# Changes to an antibody Fv against a ThiamineS protein

The target was the ThiamineS protein from Pseudomonadota.

Target sequence: MRKKGNSMQQLTVIVPPSIRPYVGGQSRITVEAQTVREALGAMSAKSAQLKEHLFDTKGEINRFVRIFVNGRPVPLGSRGDEAVENGAEIAVVLALAGG

Starting Fv, with the heavy chain (HC) and light chain (LC) each numbered sequentially: VH: QVQLVQSGAEVKKPGSSVKVSCKASGGSLINYAIGWVRQAPGQGLEWVGSVIAISGTANYARKFQGRVTITADKSSNIAYMELTSLRFEDTAVYYCARQLVFETFDGSLEPSSEFEVWGQGTTVTVSS VL: QSALTQPPSASGSPGQSVTISCTGTYNDIGYYDYVSWYQQHAGKVPKLMIFEVSKRPSGVPDRFSGSKSGNTASLTVSGLQAEDEADYYCSSIDANTGHVVFGGGTKLTVL

Computed backbone of the complex, before any changes:
Amino acid sequence: MRKKGNSMQQLTVIVPPSIRPYVGGQSRITVEAQTVREALGAMSAKSAQLKEHLFDTKGEINRFVRIFVNGRPVPLGSRGDEAVENGAEIAVVLALAGG
Amino acid sequence: QVQLVQSGAEVKKPGSSVKVSCKASGGSLINYAIGWVRQAPGQGLEWVGSVIAISGTANYARKFQGRVTITADKSSNIAYMELTSLRFEDTAVYYCARQLVFETFDGSLEPSSEFEVWGQGTTVTVSS
Amino acid sequence: QSALTQPPSASGSPGQSVTISCTGTYNDIGYYDYVSWYQQHAGKVPKLMIFEVSKRPSGVPDRFSGSKSGNTASLTVSGLQAEDEADYYCSSIDANTGHVVFGGGTKLTVL
Repeated sequence: MRKKGNSMQQLTVIVPPSIRPYVGGQSRITVEAQTVREALGAMSAKSAQLKEHLFDTKGEINRFVRIFVNGRPVPLGSRGDEAVENGAEIAVVLALAGG
Repeated sequence: QVQLVQSGAEVKKPGSSVKVSCKASGGSLINYAIGWVRQAPGQGLEWVGSVIAISGTANYARKFQGRVTITADKSSNIAYMELTSLRFEDTAVYYCARQLVFETFDGSLEPSSEFEVWGQGTTVTVSS
Repeated sequence: QSALTQPPSASGSPGQSVTISCTGTYNDIGYYDYVSWYQQHAGKVPKLMIFEVSKRPSGVPDRFSGSKSGNTASLTVSGLQAEDEADYYCSSIDANTGHVVFGGGTKLTVL
């Protein structure tokens, strides 16, 4: 039960202006998550449009999304499944002409 | 099926200027950047600079700073590169090529490094 | 002068694998995963073969693969064919300047 063991961990997702309308206009969103993928999933859970920006049709992180954890780039091709530390900041960078 | 079509070959004298055009068809440039890459005869690829179409922000390789202006006309879907004070060493094929543009958390725009869509190239010959 | 170092030439026989290196610094290769590789046949426009270190655009055969370790990126061409004879260039972005940088190019000869 990976979610139960880690549901108290909080991560901050930092998003660019273009997708803030999908998250109530916020630039920083706190979510309960253990990984980058879980954080992005939690942030986009209520918006199919945001989910389409962040994930491809296979459920993998979209190629037009770039992710930084605590200022360091996450390798492209990573599924975003590795655990991140509690309180980590996940910056999302998105292509204007995605997809 | 975006295509980039460049203006024709140019023969210029040293000290003059050249302005090369790059027209996109099959798609708008507004959400992209246009980079310019040149190749002198028998030499490698060299980045000249790029412009982000939506903002007009340009970035130039240090070597060309002060001699190059790269612009995009969003309404006509044409990008331009103008190179002034031409030297014999500026003889090259000049390519335009499209880059993705990424938006960071503070709204800053950054072009990607890769160029997937290329123009056919414009030969500029600097000769007396 | 190129910011990224490639061997000036490489060669292999049909069916073999050849690996071309591209060495830079932490700021241009190590920091980002934005390495690209271009193939250029004589007299032709460059063609993107690999982007984001290891991804292939549509239409590029899977015998072209890319990888990165530290400050060195690599292009591997397996199952070498006569039409693979071309010049190959790596590129990336310098994290400090945002400038696109190219390697000096590698002439691949198929023997």

All structures and effects on binding were computed rather than measured, reflecting how a structure prediction model judged the interface.

## 1. HC Tyr32Arg/Phe102Leu

HC Tyr32Arg/Phe102Leu was predicted to bind far more weakly than the starting Fv. HC Tyr32, in CDR-H1, had rested against target Ala97, while HC Phe102, in CDR-H3, had lain across target Phe64, Arg66, Val93, Leu94 and Ala95. The variant could not be placed reliably on the target. Removing aromatic rings from this largely nonpolar surface was a plausible cause, though neither change could be blamed individually. The starting Fv remained the working design.

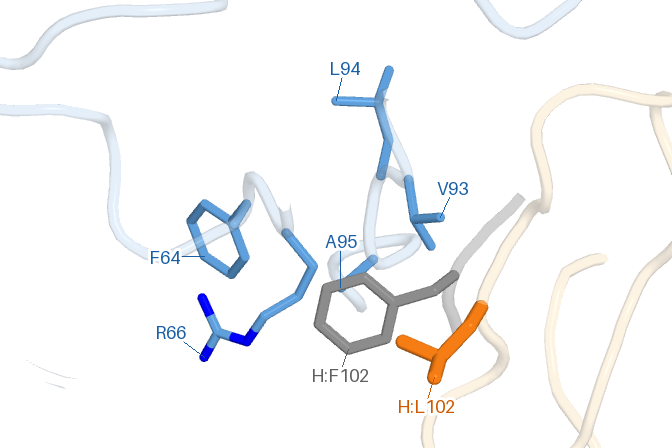
HC Phe102Leu beside target Phe64, Arg66 and Val93 to Ala95, with the old side chain gray, the new one orange and target residues blue. The close-ups each come from a single predicted structure, whose polar contacts are dashed; the text follows the consensus of the predictions, so the two can differ.

## 2. LC His99Tyr

LC His99Tyr left computed binding about the same. Neither histidine nor tyrosine made a lasting contact with the target from this CDR-L3 position, which probably explained the indifference. The change was not kept.

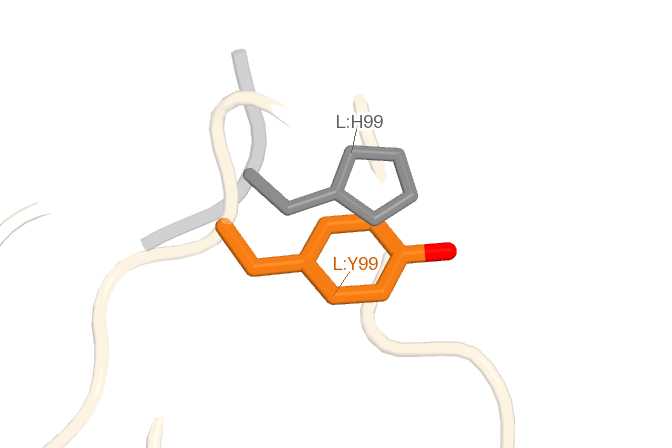
LC His99Tyr, with no target residue near enough to draw.

## 3. HC Pro111Ala and LC Lys55Arg

HC Pro111Ala with LC Lys55Arg was computed to be favorable and became the working design. HC position 111, in CDR-H3, had no steady target contact before or after. In CDR-L2, the new LC Arg55 reached target Arg63, which the lysine had not engaged. This brought positive charges together, although the flat ends of arginines can stack despite their repulsion. Elsewhere, HC Asn31 lost its contact with target Ala97. The gain could have come from the arginine packing or from freeing the loop of proline's constraint.

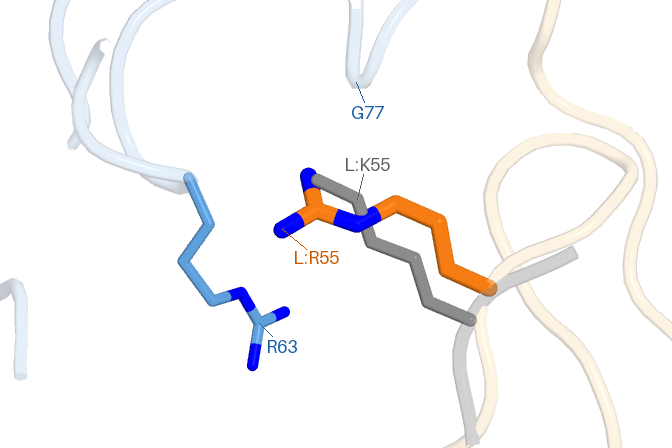
LC Lys55Arg with target Arg63 and Gly77.

## 4. HC Phe102Glu and LC Asp33Ile/Glu52Met

With HC Phe102Glu and LC Asp33Ile/Glu52Met, computed binding went down sharply. In the working design, LC Asp33 in CDR-L1 hydrogen-bonded to the backbone of target Leu76, LC Glu52 in CDR-L2 formed a salt bridge with target Arg66, and both leaned on that leucine. Their nonpolar replacements could not supply those polar bonds, while HC Glu102 put a charge where a ring had covered hydrophobic residues. Any of these mismatches might have mattered, but no trustworthy arrangement of the complex emerged. The variant was dropped.

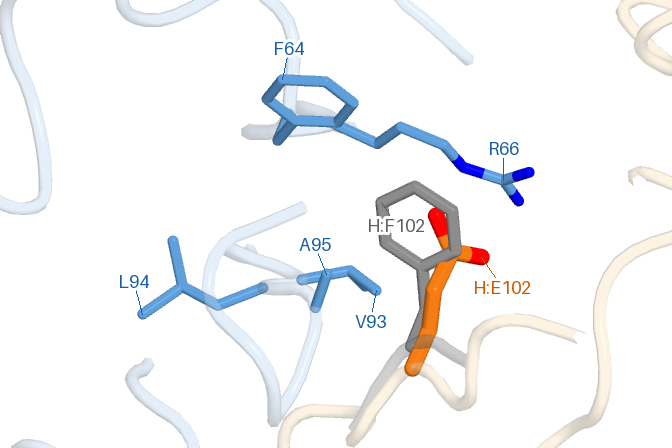
HC Phe102Glu with target Phe64, Arg66 and Val93 to Ala95.

## 5. HC Val101Phe/Glu103Met

HC Val101Phe/Glu103Met ranked about level with the working design and was not adopted. In CDR-H3, HC Val101 and Glu103 had formed backbone hydrogen bonds with target Leu96 and Leu94, respectively. The glutamate had also touched target Pro16 and Pro17 and hydrogen-bonded to target Ser18.

The variant docked differently. HC Phe101 met target Gly24, Gln26 and Ile29, while HC Met103 lay against target Val23, Val31, Ala42 and Met43 and paired its backbone with target Thr30 and Glu32. The tie therefore said little about whether the original site tolerated these changes.

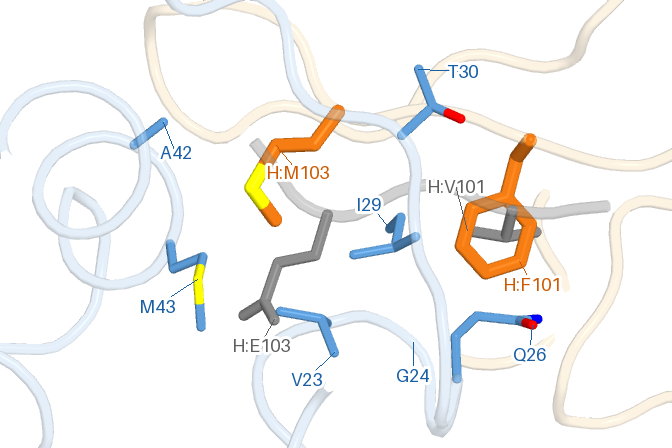
HC Val101Phe/Glu103Met, with the old binder overlaid on the new pose, near target Val23, Gly24, Gln26, Ile29, Thr30, Ala42 and Met43.

## 6. HC Phe102Leu

HC Phe102Leu alone was predicted to bind more weakly. Leucine still reached target Arg66 and Ala95 but gave up target Phe64, Val93 and Leu94, and HC Leu109 came away from target Leu96. Hydrophobicity was apparently not enough, as this patch seemed to need the breadth of an aromatic ring. The working design kept phenylalanine.

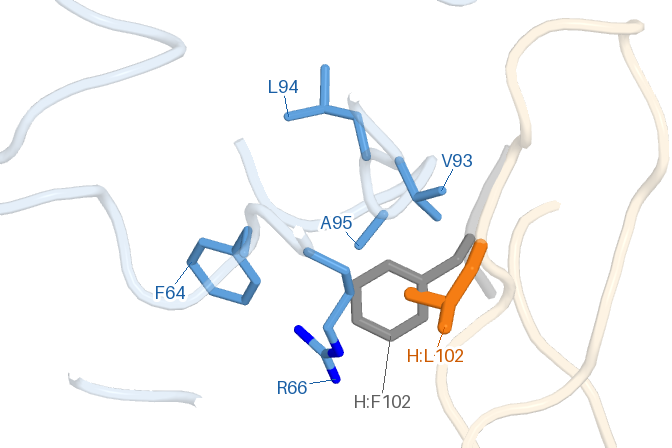
HC Phe102Leu with target Phe64, Arg66 and Val93 to Ala95.

## 7. HC Ile54Leu

HC Ile54Leu was computed to be neutral. Both isomers only grazed target Leu96 from CDR-H2, so moving the side chain's branch point probably mattered little. LC Arg55 also stopped packing against target Arg63, without evident cost. The change was not carried forward.

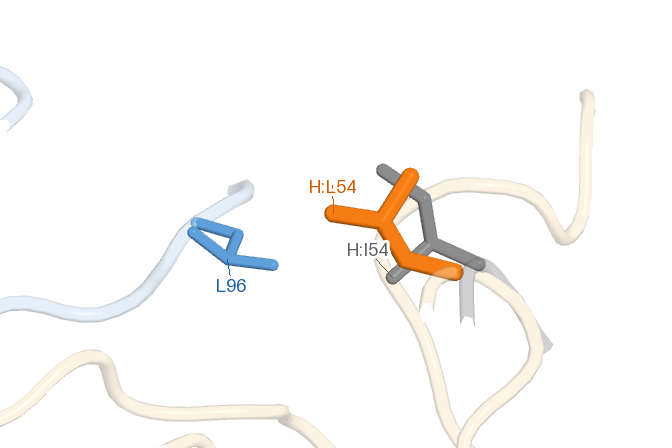
HC Ile54Leu with target Leu96.

## 8. HC Phe102Leu and LC Tyr32Arg

Combining HC Phe102Leu with LC Tyr32Arg gave a variant that ranked lower. HC Leu102 retained target Arg66, Val93 and Ala95 but again missed target Phe64 and Leu94. In CDR-L1, LC Tyr32 had sat against target Phe68, whereas arginine found no stable partner. Nearby LC Tyr34 also lost its packing against target Arg66 and Leu76. Because the leucine was unfavorable by itself, the arginine's share was uncertain. Neither change was kept.

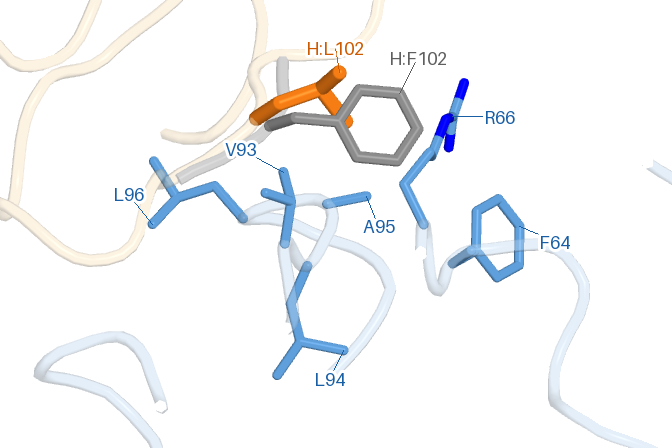
HC Phe102Leu with target Phe64, Arg66 and Val93 to Leu96.

## 9. HC Gly107Arg

Computed binding went down with HC Gly107Arg. This CDR-H3 glycine had just brushed target Pro17, and arginine established no lasting contact. HC Glu103 lost its packing against target Pro16 and Pro17 and its hydrogen bond to the backbone of target Ser18. New contacts from HC Asn31, Leu100 and Phe105 to target Ala97, Ala95 and Ala91, respectively, did not compensate. Glycine's small size or backbone freedom may have helped the loop seat the glutamate. The working design was unchanged.

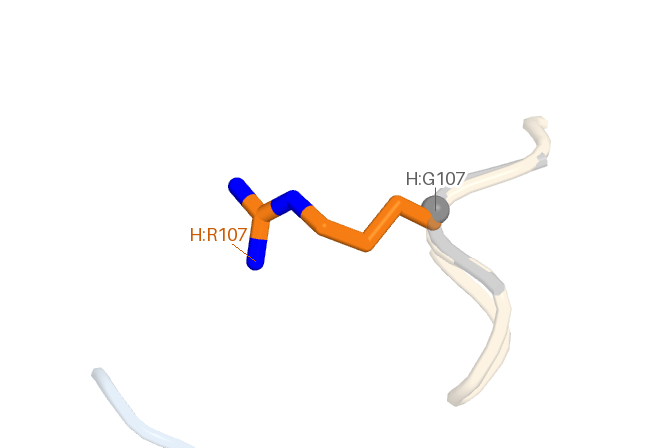
HC Gly107Arg, with the old binder overlaid on the new pose and no target residue near enough to draw.

## 10. HC Phe102Trp

HC Phe102Trp was predicted to bind more tightly. Tryptophan preserved the contacts with target Phe64, Arg66, Val93, Leu94 and Ala95 and extended to target Val65. Elsewhere, LC Tyr26 gained a hydrogen bond to target Arg72. Together with the leucine result, this suggested that the patch rewarded a larger flat surface, with the indole covering it most fully. The variant became the working design.

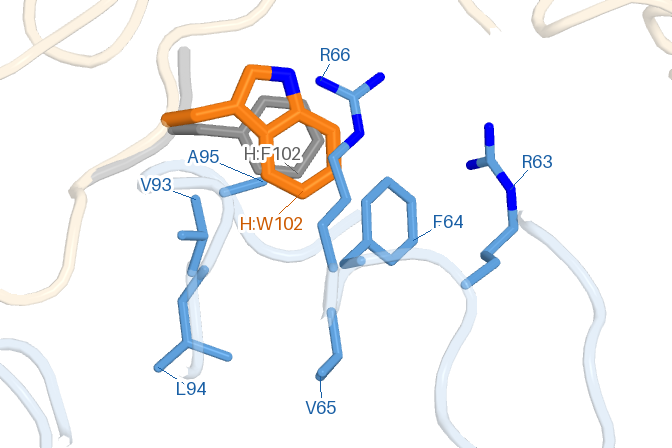
HC Phe102Trp with target Arg63 to Arg66 and Val93 to Ala95.

## 11. LC Tyr32Val/Asp33Met

LC Tyr32Val/Asp33Met was computed to be unfavorable. Valine lost the tyrosine's contact with target Phe68 and only skimmed target Pro73. Methionine settled against target Pro73 and Pro75, giving up the aspartate's packing and hydrogen bond at target Leu76.

LC Tyr34 also left target Leu76, and LC Tyr26 lost its bond to target Arg72. Target Arg63 exchanged its like-charged neighbor, LC Arg55, for a salt bridge with HC Glu116, but this was not enough. CDR-L1 seemed better served by a ring and a short hydrogen-bond acceptor than by aliphatic side chains, and the pair was discarded.

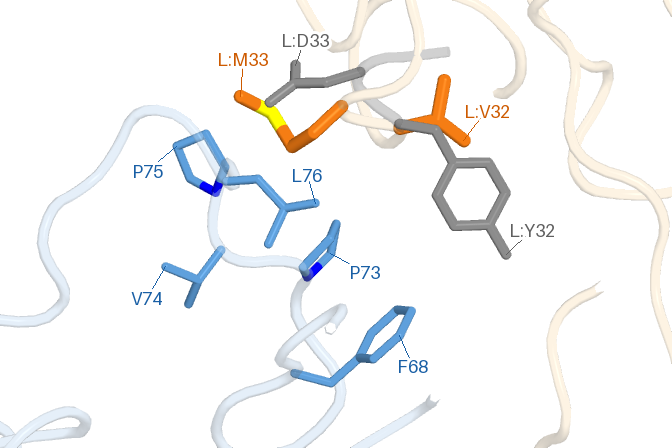
LC Tyr32Val/Asp33Met with target Phe68 and Pro73 to Leu76.

## 12. HC Trp102Leu/Phe105Tyr and LC Arg55Val

HC Trp102Leu/Phe105Tyr with LC Arg55Val ranked far lower and was set aside. Of the tryptophan's broad patch, leucine covered only target Arg66 and Ala95. In CDR-H3, HC Tyr105 behaved like the phenylalanine, touching target Ile14 and Ala91 and hydrogen-bonding through its backbone to target Arg20. LC Val55 removed the positive charge beside target Arg63 but scarcely reached that residue. LC Tyr26 and Tyr34 lost contact with target Arg72 and Leu76, respectively. Given variant 6, the leucine was the likeliest cause, though the other changes may have contributed.

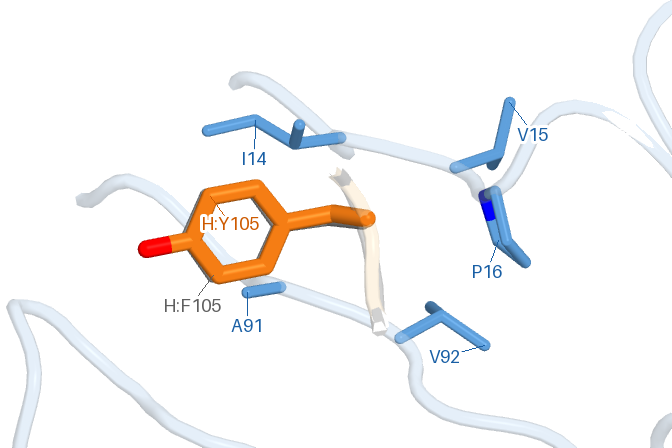
HC Phe105Tyr with target Ile14, Val15, Pro16, Ala91 and Val92.

## 13. HC Phe115Met/Glu116Asp and LC Ile93Glu

With HC Phe115Met/Glu116Asp and LC Ile93Glu, computed binding went up. None of these positions, in CDR-H3 and CDR-L3, engaged the target consistently before or after, so the contacts did not explain the gain. An indirect effect on loop shape or chain pairing was possible. All three changes entered the working design together.

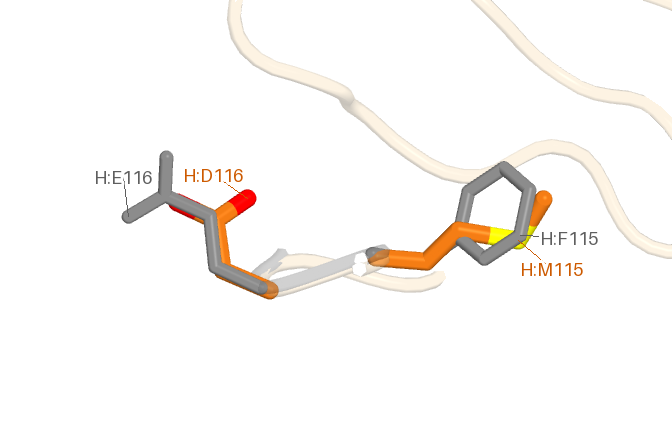
HC Phe115Met/Glu116Asp, with no target residue near enough to draw.

## 14. HC Asn31Ser/Glu103Lys and LC Glu93His

The variant carrying HC Asn31Ser/Glu103Lys and LC Glu93His was predicted to bind much more weakly. In CDR-H1, serine preserved the asparagine's contacts with target Leu96 and Ala97, and LC position 93 still had no regular target partner. HC Lys103, however, lost the glutamate's whole network with target Pro16, Pro17, Ser18 and Leu94 and merely grazed target Val93.

HC Thr104 let go of target Val93, and HC Phe105 moved from target Ile14 and Arg20 to target Phe68 and Val93. A new salt bridge between HC Asp116 and target Arg63 did not offset this. The charge reversal probably unseated the loop, since lysine's charged amine cannot accept hydrogen bonds, but it was not tested alone. The variant was rejected.

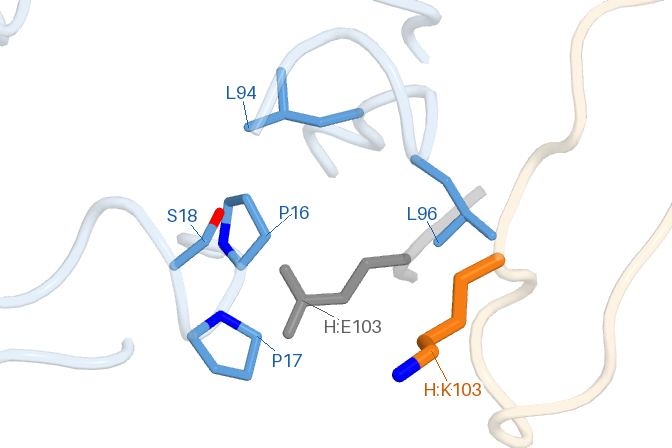
HC Glu103Lys with target Pro16, Pro17, Ser18, Leu94 and Leu96.

## 15. HC Val101Leu/Leu109Tyr and LC Asp33Thr

HC Val101Leu/Leu109Tyr with LC Asp33Thr was computed to be strongly unfavorable. HC Leu101 kept the backbone hydrogen bond to target Leu96 but lost the valine's packing there. HC Tyr109, also in CDR-H3, touched that residue as leucine had. LC Thr33 lost the aspartate's hold on target Leu76, LC Tyr31 parted from target Gly71 and Pro73, and HC Asn31 left target Ala97. Both a loosened CDR-L1 and a poorer fit around target Leu96 were plausible causes. The changes were not kept.

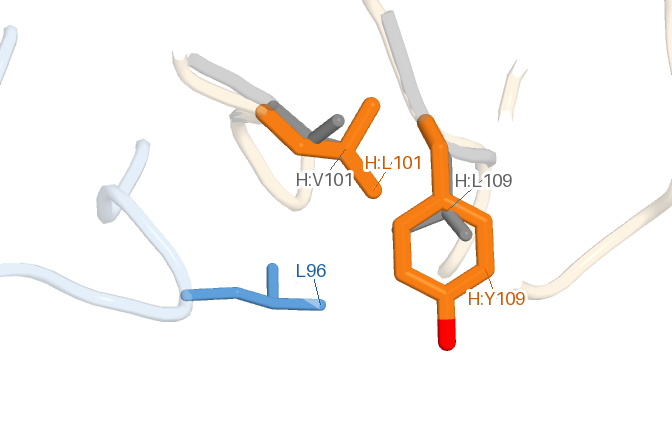
HC Val101Leu/Leu109Tyr with target Leu96.

## The final design and what the target favored

Variant 13 was the best overall, carrying HC Phe102Trp/Pro111Ala/Phe115Met/Glu116Asp and LC Lys55Arg/Ile93Glu. It was predicted to bind far more tightly than the starting Fv, and its interface was modelled with confidence.

Final sequence: VH: QVQLVQSGAEVKKPGSSVKVSCKASGGSLINYAIGWVRQAPGQGLEWVGSVIAISGTANYARKFQGRVTITADKSSNIAYMELTSLRFEDTAVYYCARQLVWETFDGSLEASSEMDVWGQGTTVTVSS VL: QSALTQPPSASGSPGQSVTISCTGTYNDIGYYDYVSWYQQHAGKVPKLMIFEVSRRPSGVPDRFSGSKSGNTASLTVSGLQAEDEADYYCSSEDANTGHVVFGGGTKLTVL

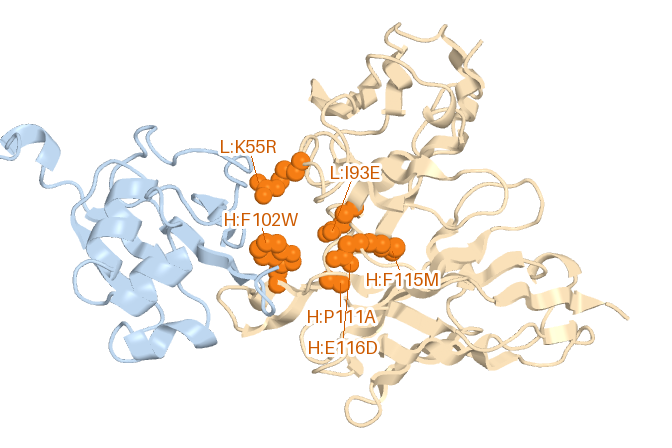
The whole final complex, with the target pale blue, the binder pale orange and side chains that differ from the start as orange spheres.

The predictions favored a CDR-H3 that paired the backbone of HC Val101 and Glu103 with target Leu96 and Leu94. The clearest preference was for a broad aromatic at HC 102, spanning target Phe64 to Arg66 and Val93 to Ala95: tryptophan ranked above phenylalanine, and leucine below it. Glycine was preferred to arginine at HC 107. Less direct evidence supported a hydrogen-bond acceptor such as glutamate at HC 103 for target Ser18, a ring at HC 105 against target Ile14 and Ala91, and aliphatic side chains at HC 101 and 109 around target Leu96.

On the light chain, the favored designs placed LC Tyr31 and Tyr32 over target Pro73 and Phe68, LC Asp33 at the backbone of target Leu76, and LC Tyr34 and Glu52 at target Arg66. Changes with little direct contact also improved computed binding, though they were tested only in groups.

The predictions argued against shrinking HC 102 or adding a long charged side chain at HC 107. They also disfavored combinations that put a charge at HC 102, reversed the charge at HC 103, or stripped the light chain of its aromatic and acidic contacts.